User: The target is a KOW domain-containing protein from Heliorestis.

Target sequence: MDKKLPVRKKRVRPKSIVSPLQYRKRARALLGKVVVLQTRFRTFVGCLVEVKKGYVALKVFSRVGRVFITIRIPVRSIRRLIAFPCP

Starting minibinder: DDAFDQIYHLFVRRFGKPDPKFEKLLKNMGKAKTKKELKKAFKKAEKYIKKLIKEQKNEKNKNFLKTLLAPIKFLFKEKIKEIEEEEANQ

Structure prediction before any mutation:
Amino acid sequence: MDKKLPVRKKRVRPKSIVSPLQYRKRARALLGKVVVLQTRFRTFVGCLVEVKKGYVALKVFSRVGRVFITIRIPVRSIRRLIAFPCP
Amino acid sequence: DDAFDQIYHLFVRRFGKPDPKFEKLLKNMGKAKTKKELKKAFKKAEKYIKKLIKEQKNEKNKNFLKTLLAPIKFLFKEKIKEIEEEEANQ
């Protein structure tokens, strides 16, 4: 049995070669699409509606209010942002 | 848990409420503790959505359903890994 996971899903921060501008360009290509957004603690599925320097905004269903809300997620907290192309 | 519910409500927002069994299938995927439970719920959910895709005449509705199926499949694969890791740690 391999004991090589000292920390849960620890991700190396984006490499220094990936600038904030490059990240924003990639994220902006996903505007209007359904995305999966993963942070350290949660996975969200919703529509990407805004990309800014410090955050992205995602329209997701809220169980608390039972309505769709827009949440702002700090870019630094995002581990994965995945879009699913239309076939 | 919350991710599958978010997918369900994206569906409802676009198409209205589906067959009640579909909501239960997505909830069961979120609650599944074994690979067998998860696979069973996923196969039924996938079959339901594929049936709807075949029935759609509107290309935008087809594409939206295909778009929802992909994150369901992605989350299924992620949860399979989680269950396998938990089983390995027992």

Advisor: Every structure and outcome here is computed rather than measured, with each effect resting on how a structure prediction model scores the interface.

User: The first trial is K66->R, in the binder's helix 4. What happens?

Advisor: Predicted binding is about the same, so the starting design remains the template, the best design so far. Lysine rests against target P87, whereas arginine finds no steady partner, and binder N63 leaves target C86. These loop contacts seem to matter little.

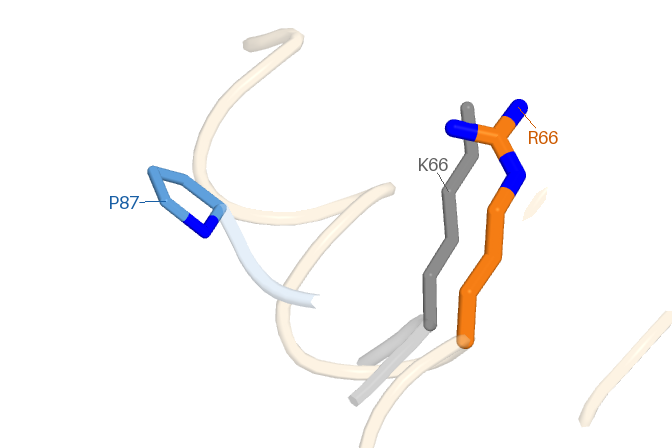
Binder K66->R near target P87, with the old side chain gray, the new one orange and the target blue. Here and below, any dashes link polar atoms that lie close in one sampled model; the discussion ignores those that don't recur across predictions.

User: What about L10->I in helix 1 together with A70->T in helix 4?

Advisor: The pair scores below the template and is dropped. Isoleucine keeps leucine's contacts with target V34 and F68 and adds G46, while threonine meets target F84 as alanine does. Binder Q6 moves its hydrogen bond from the backbone of target V45 to that of F61. This trial cannot assign the loss to either substitution.

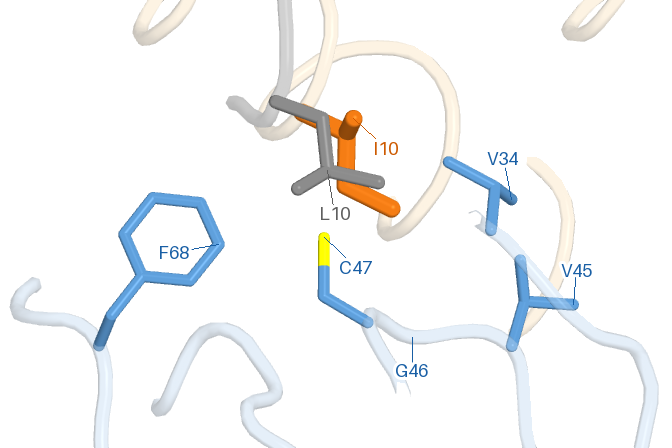
Binder L10->I among target V34, V45, G46, C47 and F68.

User: And L10->M alone?

Advisor: It scores about level with the template, which stays. Methionine preserves the contacts with target V34 and F68 and also reaches V45. This hydrophobic patch apparently accepts a flexible nonpolar replacement without rewarding it.

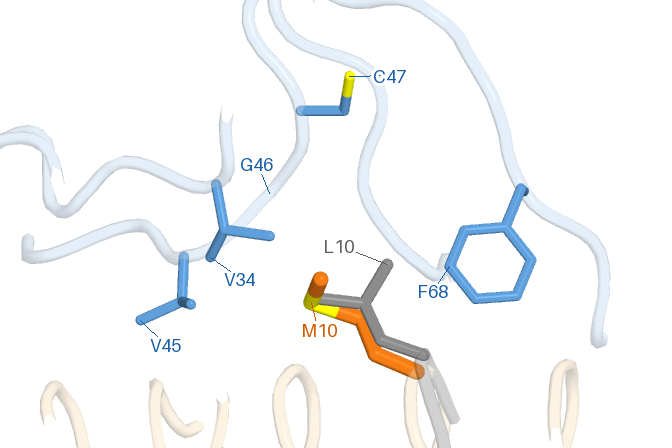
Binder L10->M with target V34, V45 and F68.

User: How does F74->I in helix 4 fare?

Advisor: Predicted binding is weaker. Phenylalanine lies against V36, I82 and F84 on the target's strands, a surface that a smaller, branched side chain may cover poorly. The model cannot place the variant with confidence, so that explanation is tentative.

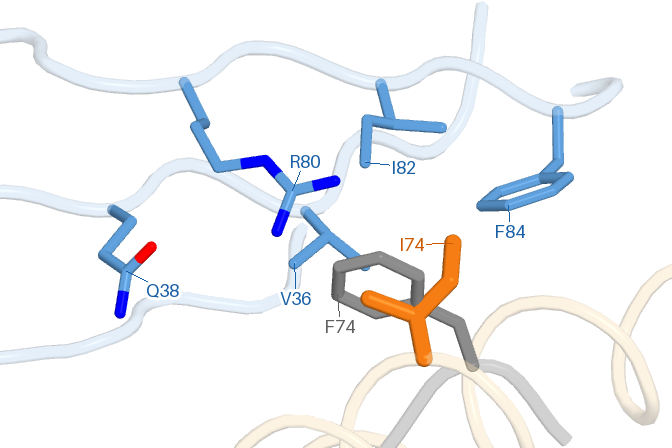
Binder F74->I facing target V36, Q38, R80, I82 and F84.

User: What does Q6->F do in helix 1?

Advisor: It makes a poorer predicted binder. Glutamine touches target V45 and V60 and hydrogen-bonds to the V45 backbone. A phenylalanine side chain cannot form that bond, a plausible cause, though the variant's binding geometry is uncertain.

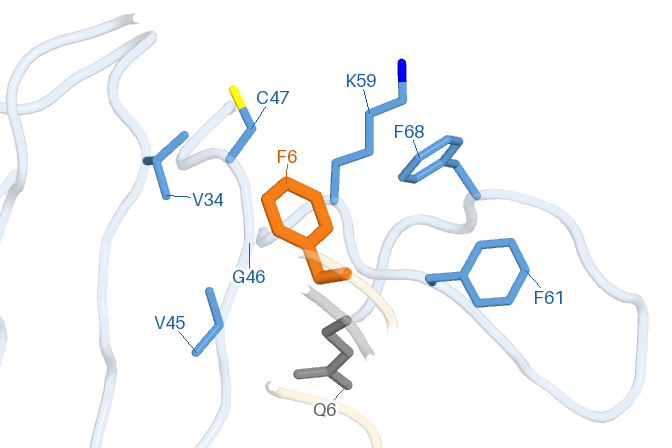
Binder Q6->F near target V45, G46, F61 and F68.

User: Next door in helix 1, what about D5->E?

Advisor: This is a predicted gain, and E5 enters the template. Aspartate only touches R63 in a target loop, while glutamate forms a salt bridge with it and also lies against target F61. The extra methylene probably gives the carboxylate the reach it needs. Binder N63 loses its contact with target C86.

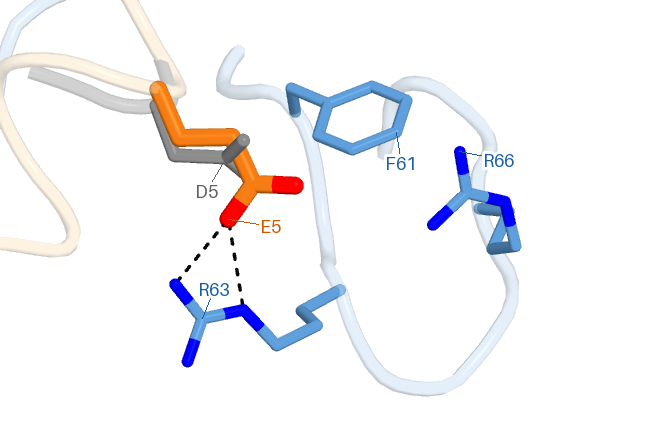
Binder D5->E beside target F61, R63 and R66.

User: How does Q6->I compare with that template?

Advisor: It scores far below it. Isoleucine cannot supply glutamine's hydrogen bond to the target V45 backbone, and no reliable bound arrangement emerges. Together with the phenylalanine trial, this suggests the position needs a hydrogen-bonding side chain.

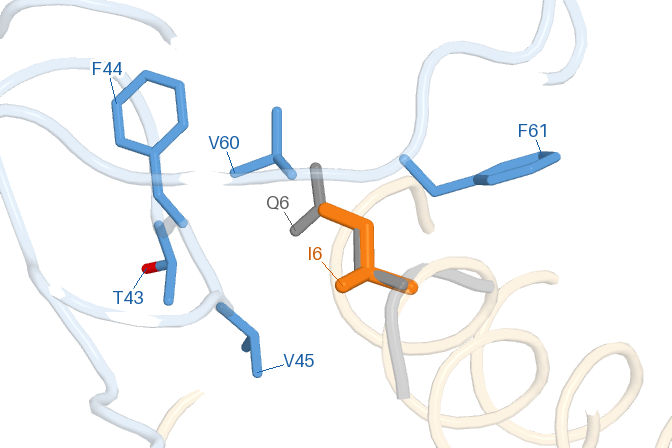
Binder Q6->I with target T43, F44, V45, V60 and F61.

User: What follows from R13->M, further along helix 1?

Advisor: A predicted loss. Arginine leans on target F68 while sitting near the positive charge of target K59. Methionine keeps the F68 contact and removes the like-charge pairing, so the local contacts do not explain the result. Binder E5 does lose its contact with target F61, which may contribute.

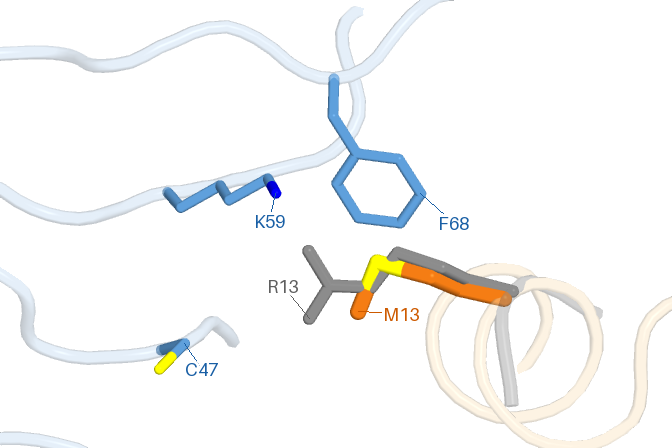
Binder R13->M near target C47, K59 and F68.

User: And L75->I in helix 4?

Advisor: The variant is a poorer predicted binder. Leucine only grazes target T43 and V45, and isoleucine grazes V45 alone. So small a contact change explains little, although a beta-branched residue may suit the helix less well.

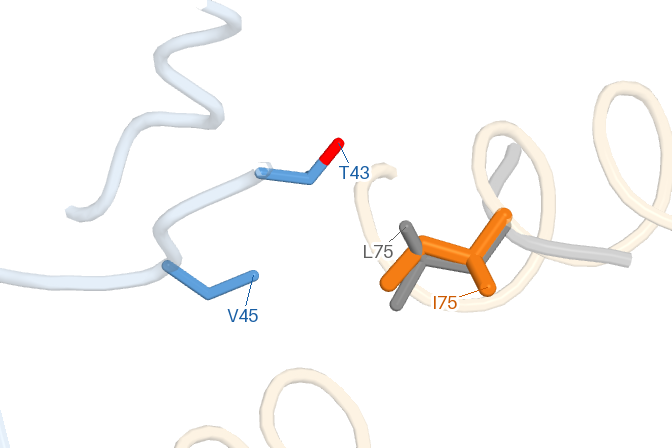
Binder L75->I beside target T43 and V45.

User: What happens with A70->G in the same helix?

Advisor: Predicted binding is stronger, and G70 joins E5 in the template. Alanine sits against target F84, which glycine hardly brushes. However, binder P71 now reaches target V36 and V45, and binder N63 regains target C86. Removing the methyl group probably lets the helix settle closer, outweighing glycine's usual cost to helix stability.

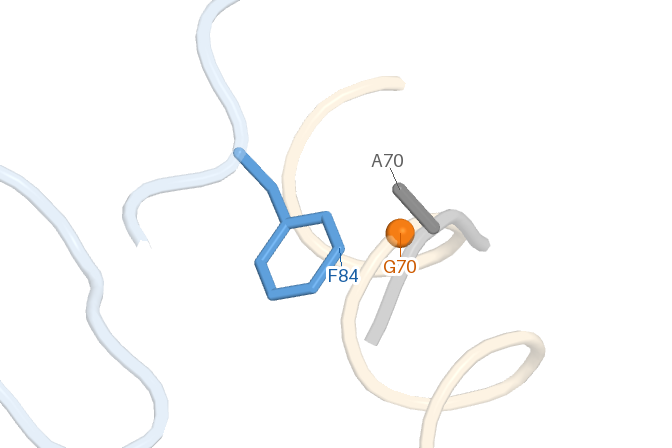
Binder A70->G opposite target F84.

User: What if that position then changes by G70->T?

Advisor: The predicted loss is large, so glycine stays. Threonine presses against target F84 and P85, but binder P71 loses target V36 and V45, and binder E78 loses a hydrogen bond to target Q38. A side chain here seems to act as a wedge, making its own contacts at its neighbors' expense.

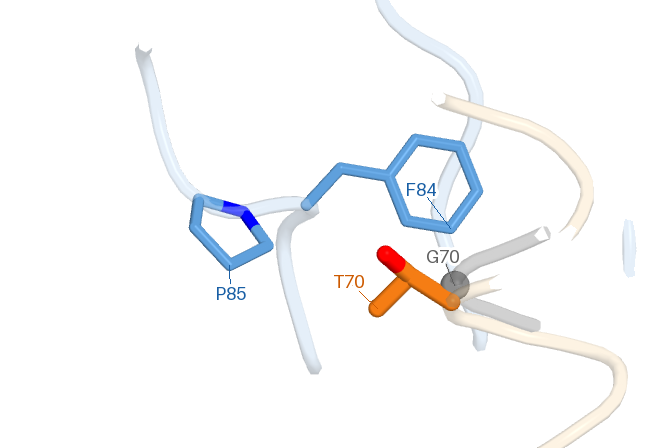
Binder G70->T with target F84 and P85.

User: How about A3->Y, near the start of helix 1?

Advisor: Predicted binding is much weaker. Alanine skims target T43 and V45, while tyrosine makes fuller contact with T43. Binder Q6 switches its hydrogen bond from the backbone of target V45 to that of F61, and binder E5 loses its contact with target F61 and a salt bridge to target R66. The bulky ring may displace the helix.

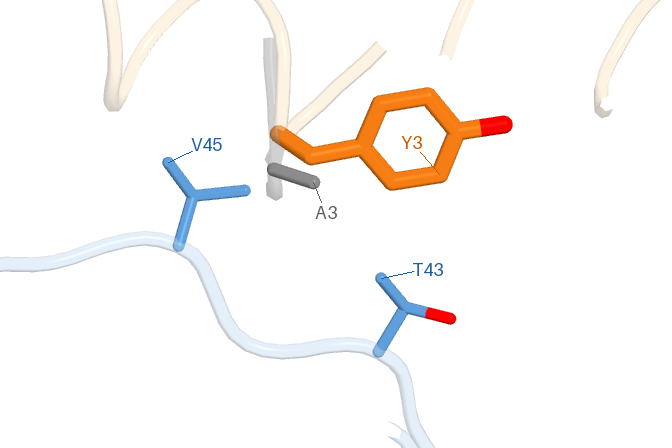
Binder A3->Y near target T43 and V45.

User: What does P71->L do in helix 4?

Advisor: It scores below the template. Proline fits against target V36, V45 and F84, and leucine trades V36 for V34. Over in helix 1, binder D2 and E5 lose their salt bridges to target R42 and R66, respectively. Leucine usually suits a helix better, but proline's compact ring may seat this binder more favorably.

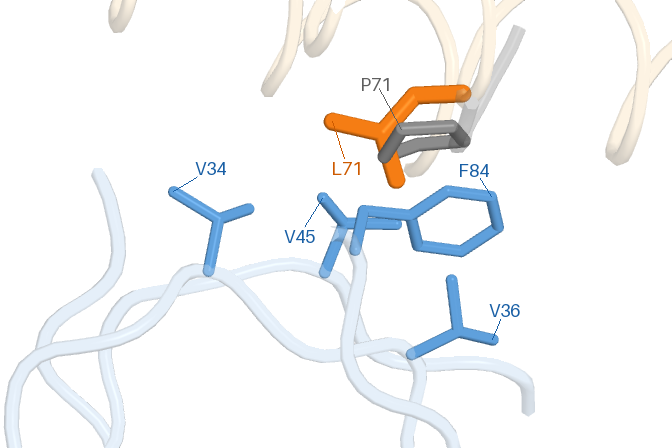
Binder P71->L among target V34, V36, V45 and F84.

User: And F74->G?

Advisor: That gives a far poorer predicted binder. In this template the ring spans target V36, Q38, R80, I82 and F84, whereas glycine holds no lasting contact. Binder T67 also loses target V34, and binder P71 loses target V45, suggesting that F74 anchors the surrounding helix.

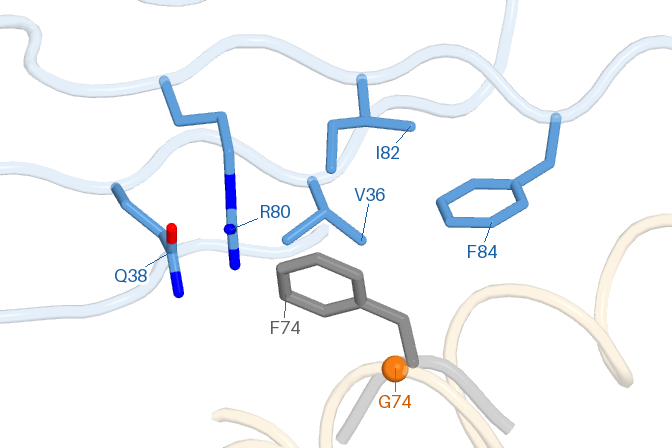
Binder F74->G facing target V36, Q38, R80, I82 and F84.

User: What comes of combining A3->M and R13->E in helix 1?

Advisor: A large predicted loss. Methionine engages target T43, F44 and V45 more fully than alanine, and glutamate keeps target F68 while turning the like-charge pairing with K59 into a salt bridge. Yet the bridges from binder D2 to target R42 and binder E5 to target R66 disappear. The resemblance to A3->Y points to bulk at position 3, but neither substitution is isolated.

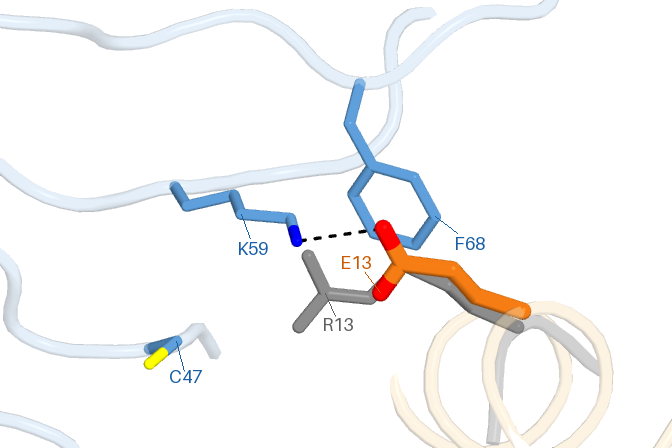
Binder R13->E beside target C47, K59 and F68.

User: How do F74->Y and E78->L fare together in helix 4?

Advisor: They weaken predicted binding. Tyrosine retains target V36, I82 and F84 and hydrogen-bonds to Q38, but no longer meets R80. Leucine touches target Q38, giving up glutamate's hydrogen bond to it and salt bridge to R80. Binder D2 also loses its bridges to target R42 and R63. Lost charge pairing may be responsible, though the substitutions' effects cannot be separated.

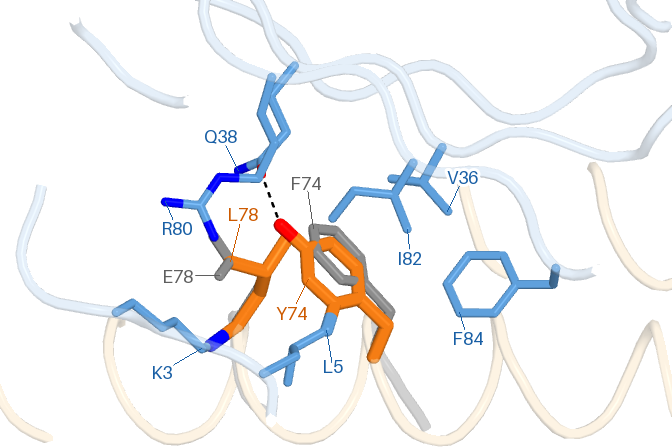
Binder F74->Y and E78->L near target V36, Q38, R80, I82 and F84, with the old binder overlaid on the new pose.

User: Back in helix 1, what is the effect of H9->I?

Advisor: It scores far below the template, so histidine stays. The histidine ring rests against target F61 and F68, and branched isoleucine may fit those aromatic side chains less well than a flat ring does. The variant's placement on the target is unreliable, which leaves that explanation in doubt.

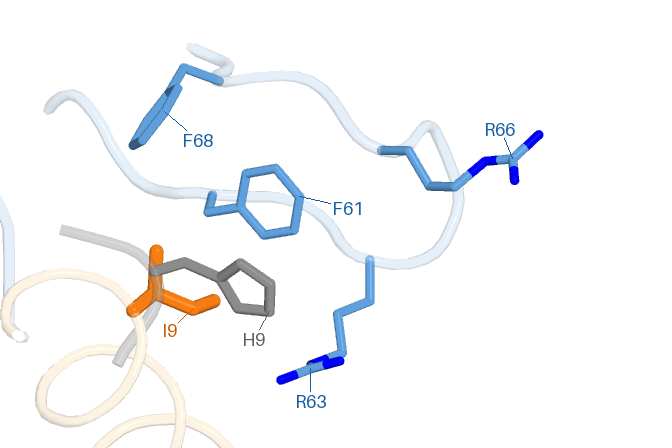
Binder H9->I near target F61, R63, R66 and F68.

User: What about R14->Q in helix 1 with F64->M in helix 4?

Advisor: The pair scores above the template, and both are kept. Neither arginine nor glutamine at position 14 has a stable target partner. Binder F64 lightly brushes target V34 and C86, methionine makes no persistent contact, and binder L10 loses target G46. The contacts do not explain the gain, and neither substitution can be credited alone.

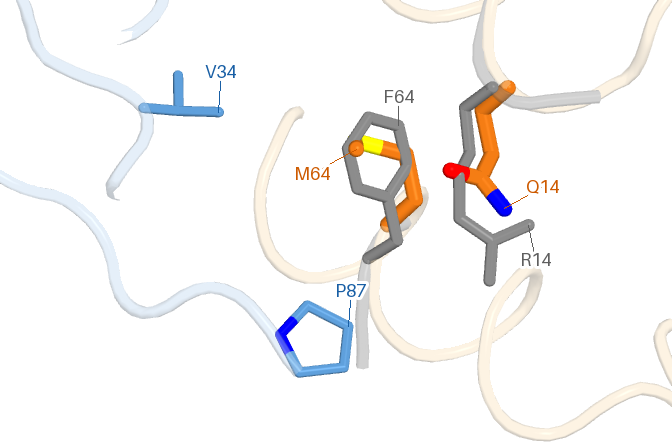
Binder F64->M and R14->Q, with target V34 and P87.

User: Which design is best overall?

Advisor: The one carrying D5->E, R14->Q, F64->M and A70->G. Its predicted binding is far stronger than the starting design's, and its interface is modelled with confidence.

Final sequence: DDAFEQIYHLFVRQFGKPDPKFEKLLKNMGKAKTKKELKKAFKKAEKYIKKLIKEQKNEKNKNMLKTLLGPIKFLFKEKIKEIEEEEANQ

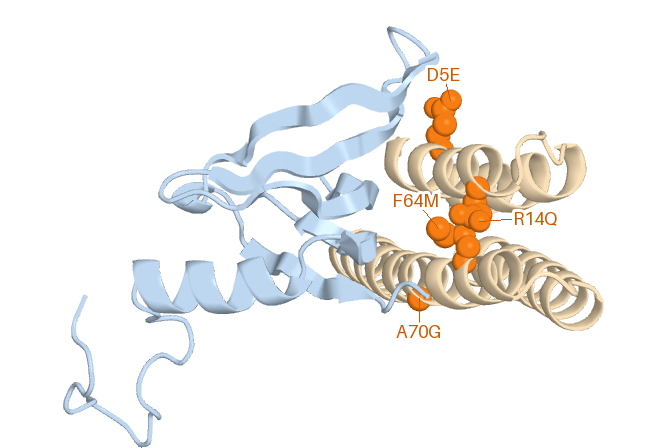
The whole final complex, with the target pale blue, the binder pale orange and side chains that differ from the start as orange spheres.

User: What does this target want from a binder?

Advisor: The predictions favor helices 1 and 4 lying close against the target's hydrophobic strands, with acidic residues meeting the surrounding arginines.

In helix 1, they favor glutamate at 5 to reach target R63 and R66, glutamine at 6 to hydrogen-bond to the target V45 backbone, and histidine at 9 against target F61 and F68. Binder D2 pairs with target R42 and R63. Position 10 takes leucine or methionine, and arginine at 13 outscores methionine despite nearby target K59.

In helix 4, they favor glycine at 70 and proline at 71 for a close fit, and phenylalanine at 74 to cover target V36, I82 and F84. Binder T67 hydrogen-bonds to the target P85 backbone, and binder E78 pairs with target R80. Binder Q14 and M64 are favored as a pair, for unclear reasons.

The predictions argue against bulk at binder positions 3, 70 and 71, nonpolar replacements for Q6, a smaller residue at 74, and isoleucine at 9 or 75. They also warn against gaining a local contact at the cost of packing and salt bridges elsewhere.